Tuning a minibinder against RecX

A methionine flanked by an arginine and a lysine offers a greasy foothold on a positively charged helix of the regulatory protein RecX, the target of this 66-residue minibinder. All structures and binding outcomes here come from computation, not measurement.

Target sequence: MDTSKTYTVDEAKRKLEHYCAYQERCHKEVRQKLRDMGMIPEVIDHITVHLIEHNFLNEERFAKAFVRGKFRMKKWGKNRLVRELKFRAISKYSMDVALKEIDLDDYEQTLDDLVQKRIAQVKEPNVYKKKKKVADYLLYRGWESALVYDKINAYLK

Starting binder: MRELSEEEKKKIEKLKKFLEKAPGFSEEEKELIVEFYELNEYSLQNLEYSLKHPEEFYKFLKEMME

This is the structural model for those sequences.
């Protein structure tokens, strides 16, 4: 309780510059970090403007990096990417720009690969139950229902 | 996609050398990490800063792949 560090405005600025340099940050998490450091709203606004002006913080840049990383590394579909960006208070404009980073052929191929892998993994003799298990896995990861079932039905008759 | 400058190519080589020594990444994961930095100019710009803090950077890369 009495061991909490108090930060000057200048110390908080430097901390947040490093915080943004280690990885892309969204505005929401920058403001929360400053609140956790005990900064009042006026100081939070001041430091946030500083970070934007010096290019440490950029909403569109964050959204692009987020989509690129989560699609390529986690294989998330667009429904999950949208949900996660909305949770982070990313504007519709930045979200739309970021989603355009996904090549449509890559998107289709990734889903096709995931469907085939999941079909091979699921041990279920009833074809209708197997389809549901495979679909639930992909829907949870944000893949669109129509695309998921089209792919599943192509492989499971 | 975007063409890397000579300075940026040198940073990518430093990243690759870091990853060669990093335990717990598959070759596929290393390729994805390199691709991420090739596509994300700001992240690549700050790479040398990240490399000066290798334990934190390793943790970040593990979290990126989880």
């Amino acid at each position: 309780m009495d061991t909490s560090k108090t930060y000057t405005v200048d110390e908080a600025k430097r901390k947040l510059e490093h915080y943004c340099a280690y990885q892309e940050r969204c505005h929401k998490e920058v403001r929360q970090k400053l609140r956790d450091m005990g900064m009042i709203p006026e100081v939070i606004d001041h430091i946030t403007v500083h970070l934007i002006e010096h290019n440490f913080l950029n909403e569109e840049r964050f959204a692009k990096a987020f989509v690129r990383g989560k699609f390529r590394m986690k294989k998330w579909g667009k429904n999950r990417l949208v949900r996660e960006l909305k949770f982070r208070a990313i504007s519709k404009y930045s979200m739309d720009v970021a989603l355009k980073e996904i090549d449509l052929d890559d998107y289709e191929q990734t889903l096709d690969d995931l469907v085939q892998k999941r079909i091979a993994q699921v041990k279920e003799p009833n074809v209708y139950k197997k389809k549901k298990k495979v679909a639930d896995y992909l829907l949870y990861r944000g893949w669109e229902s129509a695309l998921v079932y089209d792919k599943i039905n192509a492989y499971l008759k | 996609m975007r063409e890397l400058s000579e300075e940026e190519k040198k940073k990518i080589e430093k990243l690759k050398k870091f990853l060669e020594k990093a335990p717990g990444f598959s070759e596929e994961e290393k390729e994805l990490i390199v691709e991420f930095y090739e596509l994300n100019e700001y992240s690549l710009q700050n790479l040398e800063y990240s490399l000066k803090h290798p334990e934190e950077f390793y943790k970040f890369l593990k979290e990126m792949m989880e």

Each mutant is compared with the baseline, the best design so far. Mutated positions always belong to the binder.

The first mutant combines I to L at position 33 with F to K at position 36. Binder I33 grazes target M73, while binder F36 rests against target A65, G69 and M73. The result is a large predicted loss, with no reliable pose. A charge on that nonpolar patch is the likelier cause, though neither mutation is tested alone.

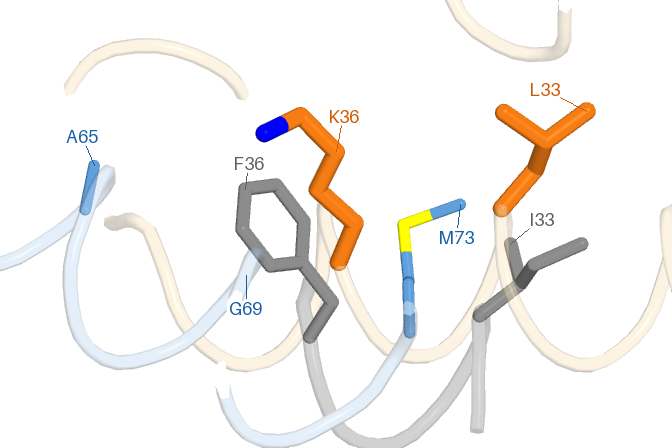
I to L at 33 and F to K at 36 near target A65, G69 and M73, with old side chains gray, new ones orange and target residues blue. Only one of the repeated predictions is pictured each time, with dashes for its possible hydrogen bonds; the text counts only contacts that most of the models share.

Next comes S to L at position 43, where serine only brushes target E24. The calculation favors it, and it becomes the baseline. Leucine lies against target Q23 and E24, probably using the nonpolar stems that even polar side chains offer.

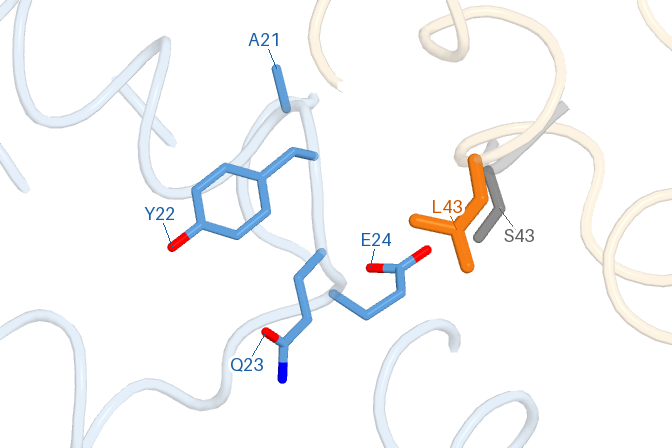
S to L at 43, beside target Q23 and E24.

L to F at position 32 and L to F at position 43 enlarge two leucines, the first touching target M73, the second target Q23 and E24. The pair is expected to reduce affinity sharply. No dependable pose emerges, perhaps because one or both rigid rings cannot fit.

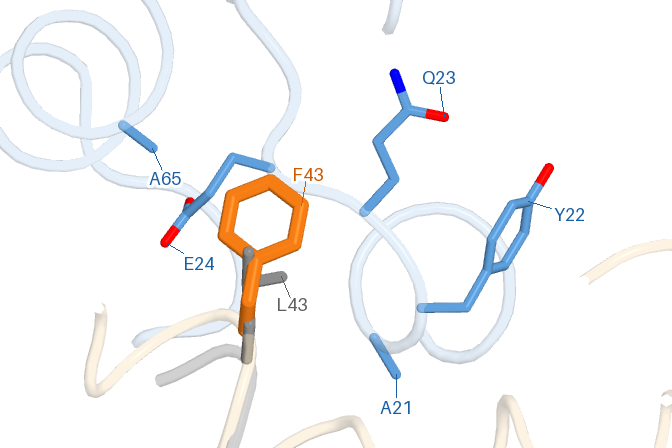
L to F at 43, overlaid on the earlier pose near target Q23 and E24.

L to T at position 39 alters a residue whose backbone hydrogen-bonds to target R68. Predicted affinity hardly moves, so the baseline stays. Threonine keeps the bond and leans against that arginine, while binder N40 switches its hydrogen bond from target R68 to E24. These and other shifts may cancel out.

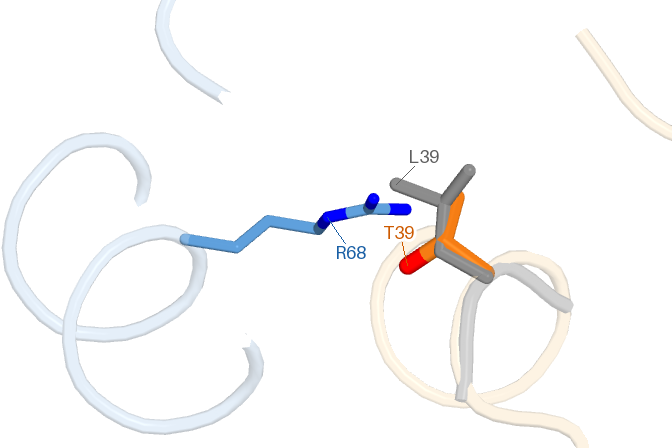
L to T at 39, beside target R68.

S to V at position 50 arrives with M to F at position 65. The serine skims target Y22, and the methionine meets target M73. A predicted gain carries both into the baseline. Valine now sits against target Y22, phenylalanine keeps the methionine's contact, and binder Y49 gains a hydrogen bond to target H18. Better nonpolar packing at either site could be responsible.

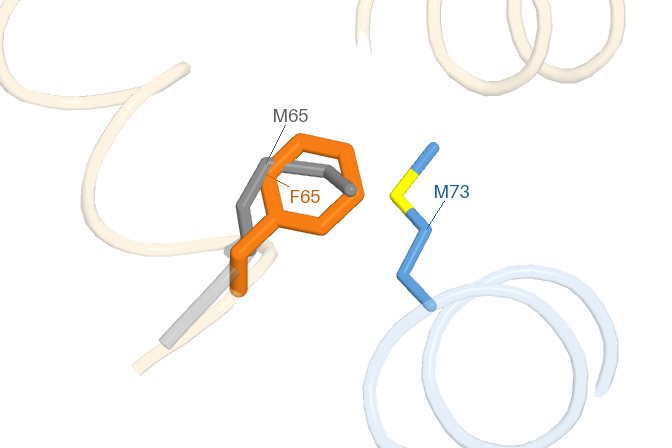
M to F at 65, beside target M73.

E to L at position 35 replaces the salt-bridge partner of target R72. This mutant is disfavored by the calculation. Leucine scarcely reaches the arginine, and binder F36 slips off target A65, suggesting that the charge pair helps seat this helix.

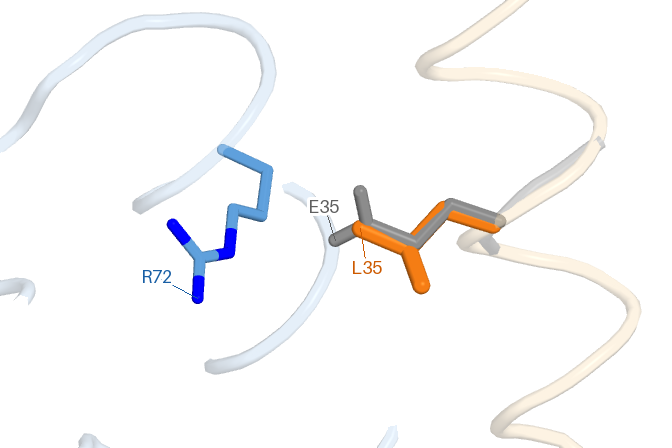
E to L at 35, beside target R72.

N to I at position 46 is paired with H to N at position 53. Binder N46 contacts target A21, and binder H53, in a loop, contacts target H18 and Y22. A large predicted loss follows. Isoleucine adds contact with target Y22, but position 53 disengages and binder Y42 loses its hold on target F56. The branched isoleucine may shift its helix.

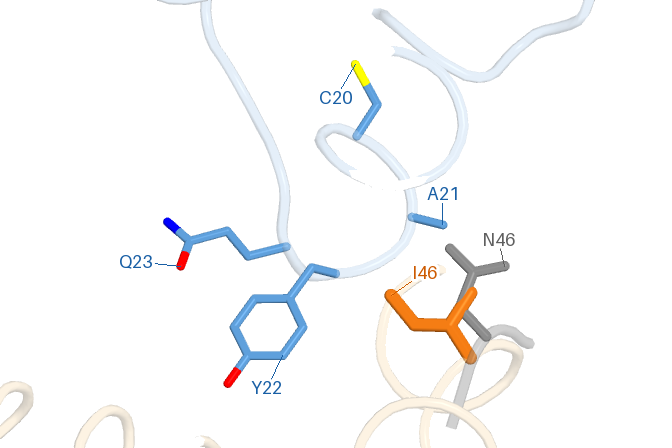
N to I at 46, near target A21 and Y22.

Three mutations come together: E to S at position 35, N to E at position 40 and E to Q at position 63. The old residues respectively pair with target R72, contact target A65 and R68, and graze target K74. Affinity is expected to fall steeply. Binder E40 forms a salt bridge with target R68 but sits near the like-charged target E24, the bridge at 35 vanishes, and glutamine makes no lasting contact. Repulsion and the lost bridge plausibly outweigh the new one.

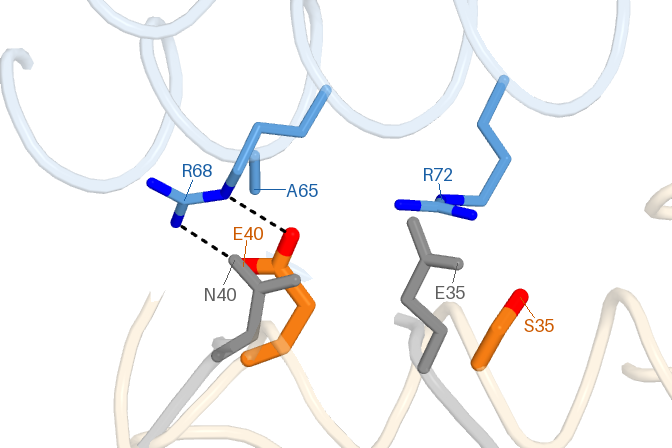
N to E at 40 and E to S at 35, near target A65, R68 and R72.

Another mutant carries L to Y at position 32, F to D at position 36 and H to M at position 53. The first two old residues share target M73, and the histidine touches target H18 and Y22. The calculation strongly disfavors it. Tyrosine spreads across target G69, R72 and M73, but aspartate and methionine make only glancing contacts. Uncovering the nonpolar patch beneath position 36 is again a likely cost.

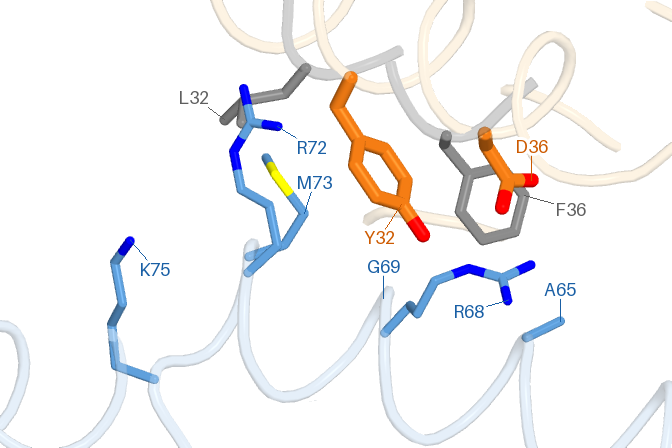
L to Y at 32 and F to D at 36, near target R68, G69, R72 and M73.

L to V at position 32 joins E to D at position 56 and E to A at position 66. The leucine touches target M73, binder E56 hydrogen-bonds to target H18 and Y22, and binder E66 bonds through its backbone to target K74. The predicted loss is large. Valine and alanine preserve their positions' contacts, whereas aspartate, one carbon shorter than glutamate, loses both hydrogen bonds. Its shorter reach may contribute.

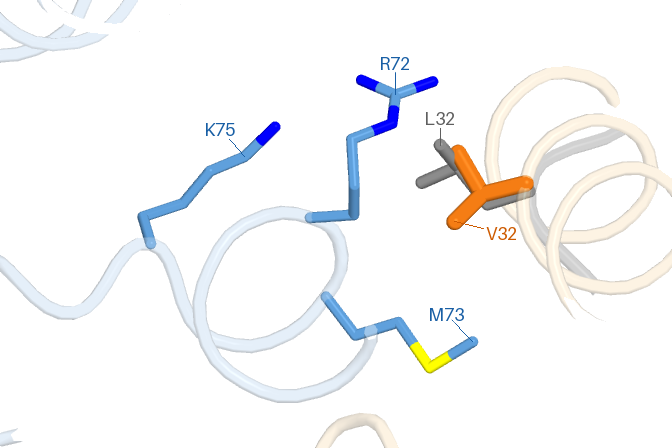
L to V at 32, near target R72 and M73.

N to D at position 46 changes the charge, but hardly the shape, of a residue against target A21. It is expected to reduce affinity. That contact survives, yet binder Y42 loses its hydrogen bonds to the backbone of target C20 and F56. The cost seems to arise at a neighbor one helical turn away.

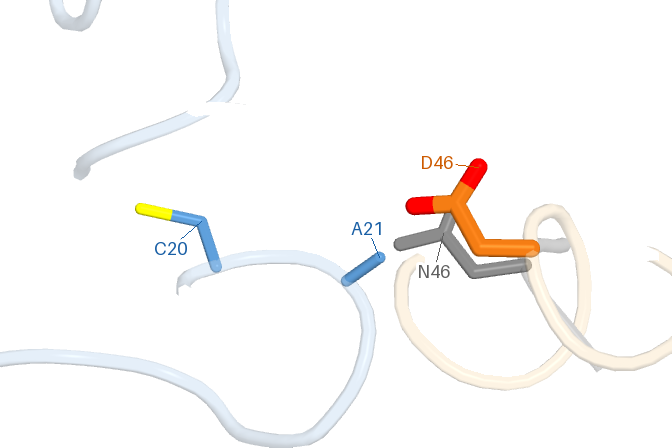
N to D at 46, near target C20 and A21.

N to Y at position 46 accompanies Y to T at position 49. Both old residues touch target A21, and binder Y49 also hydrogen-bonds to target H18. Together they give a large predicted loss. The new tyrosine still meets the alanine, but threonine finds no stable partner, probably being too short to span the gap.

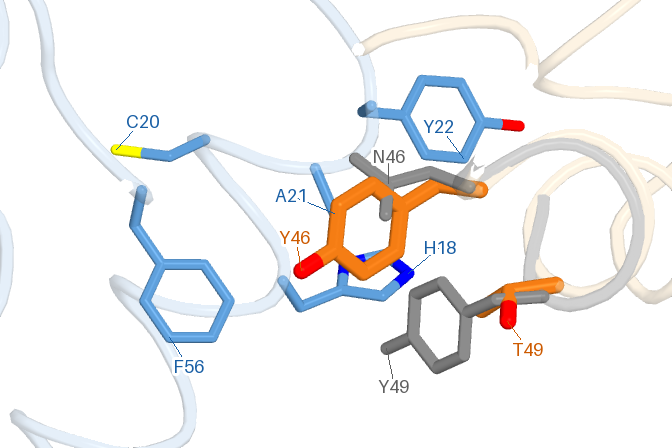
N to Y at 46 and Y to T at 49, near target H18 and A21.

L to V at position 39 is tried with Y to F at position 42. The leucine's backbone bonds to target R68; the tyrosine nestles among target E24, F56 and R61 and bonds to the backbone of target C20 and F56. The calculation disfavors the pair. Valine keeps its backbone bond and phenylalanine keeps the ring contacts, so the missing hydroxyl and its hydrogen bonds are the likely explanation.

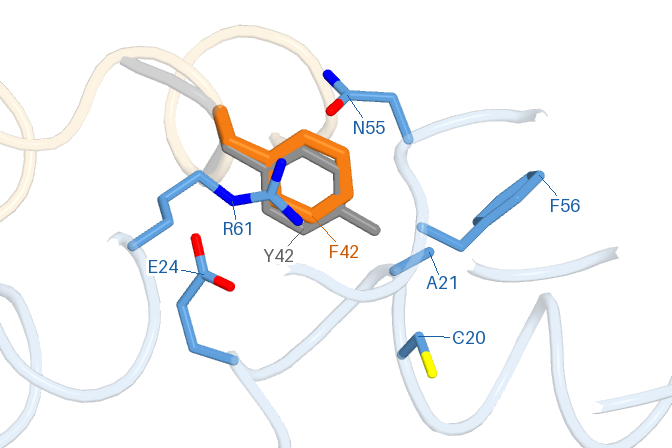
Y to F at 42, among target C20, E24, F56 and R61.

H to N at position 53 now appears alone, replacing the ring against target H18 and Y22. The prediction is essentially unchanged, and the baseline stands. Asparagine only brushes the tyrosine, so the histidine's contacts look dispensable. This points to isoleucine 46, alone or in combination, as the source of the earlier pair's loss.

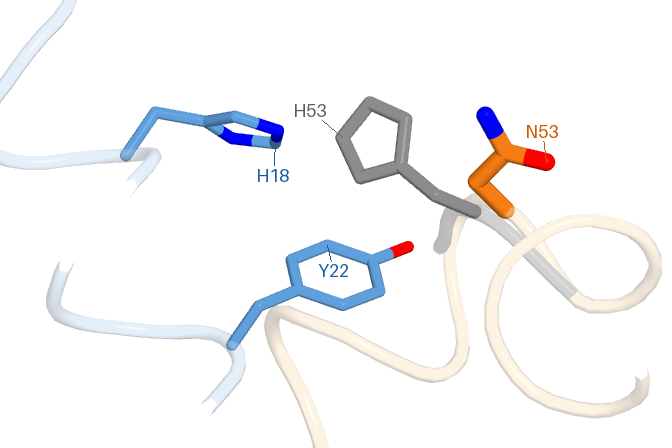
H to N at 53, near target H18 and Y22.

Y to R at position 42, F to Y at position 60 and F to L at position 65 change the rings that meet target F56, Q23 and M73, respectively. Predicted affinity drops heavily, and no trustworthy pose remains to explain why. Placing arginine near the positive target R61 is one possibility.

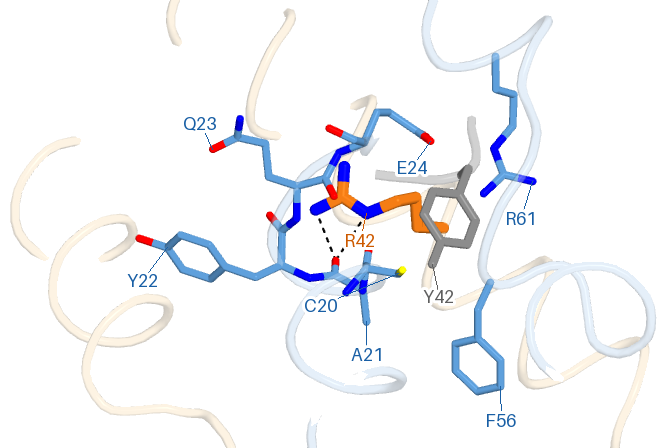
Y to R at 42, near target E24, F56 and R61.

L to T at position 39 and H to N at position 53 return alongside L to F at position 61. Binder L39 bonds to target R68, binder H53 touches target H18 and Y22, and binder L61 has no consistent contact. This is a predicted gain, and all three enter the baseline. Threonine and asparagine behave as they do alone, while phenylalanine reaches target M73. Since the first two are individually neutral, the ring probably helps, although it is never isolated.

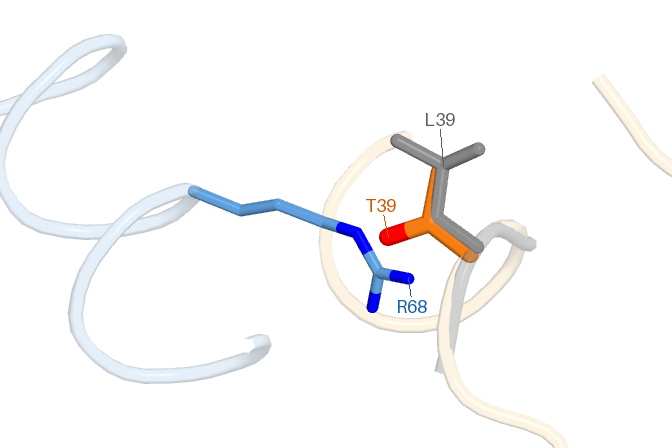
L to T at 39, next to target R68.

L to N at position 32 comes with Y to T at position 37 and V to L at position 50. The leucine touches target R72 and M73, the tyrosine has no steady partner on RecX, and the valine meets target Y22. The combination is expected to reduce affinity greatly. Asparagine retains only the methionine contact, threonine stays unengaged, and leucine still meets target Y22. These contacts do not readily explain so large an effect.

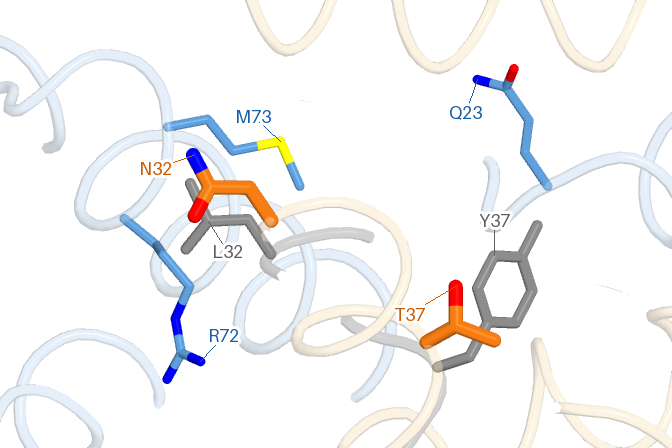
L to N at 32 and Y to T at 37, with target Q23, R72 and M73.

E to A at position 35 and T to F at position 39 alter the partners of target R72 and R68, respectively. A predicted loss results. Phenylalanine lies against target R68, but the backbone bond and the salt bridge both disappear, and packing apparently cannot replace them.

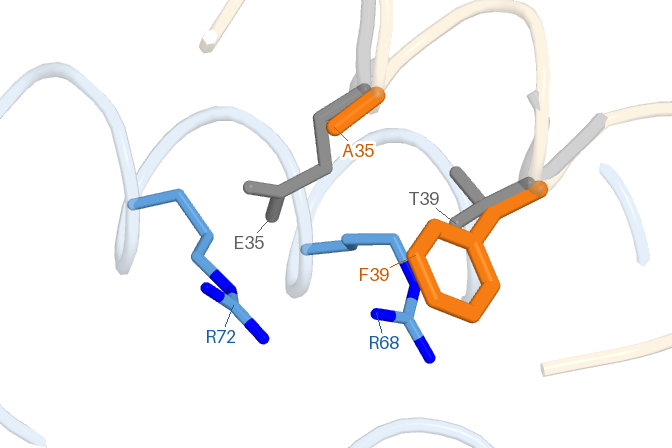
E to A at 35 and T to F at 39, near target R68 and R72.

The best design therefore carries S to L at position 43, S to V at position 50, M to F at position 65, L to T at position 39, H to N at position 53 and L to F at position 61. It shows a large predicted gain over the start, with a confidently modelled interface.

Final binder: MRELSEEEKKKIEKLKKFLEKAPGFSEEEKELIVEFYETNEYLLQNLEYVLKNPEEFYKFFKEMFE

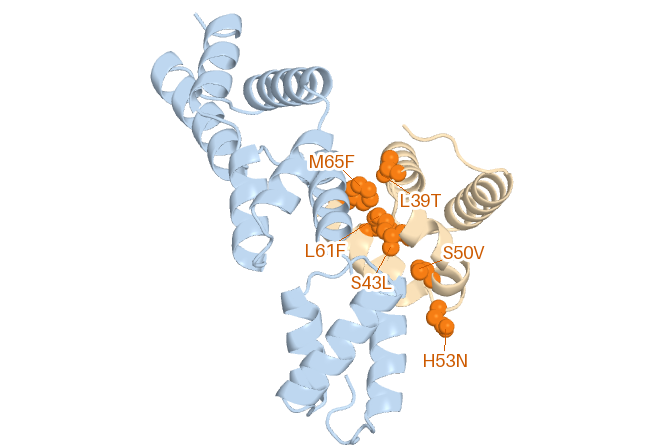
The final complex, with the target pale blue, the binder pale orange and side chains that differ from the start as orange spheres.

The predictions favor a nonpolar cluster around target M73, built from binder L32, F36, F61, M64 and F65, with binder E35 pairing with target R72 at its edge. Across the site, they favor tyrosine at 42 to bond with the target backbone, neutral asparagine at 46, leucine at 43 against target Q23 and E24, and valine at 50 against target Y22. Long hydrogen-bonding side chains at 49 and 56 also appear useful, though that evidence comes from combined mutations. Positions 39 and 53 tolerate smaller polar residues. The calculation disfavors mutants that put charge at 36, remove the acid at 35, replace the asparagine at 46, drop the hydroxyl at 42, or place rings at both 32 and 43.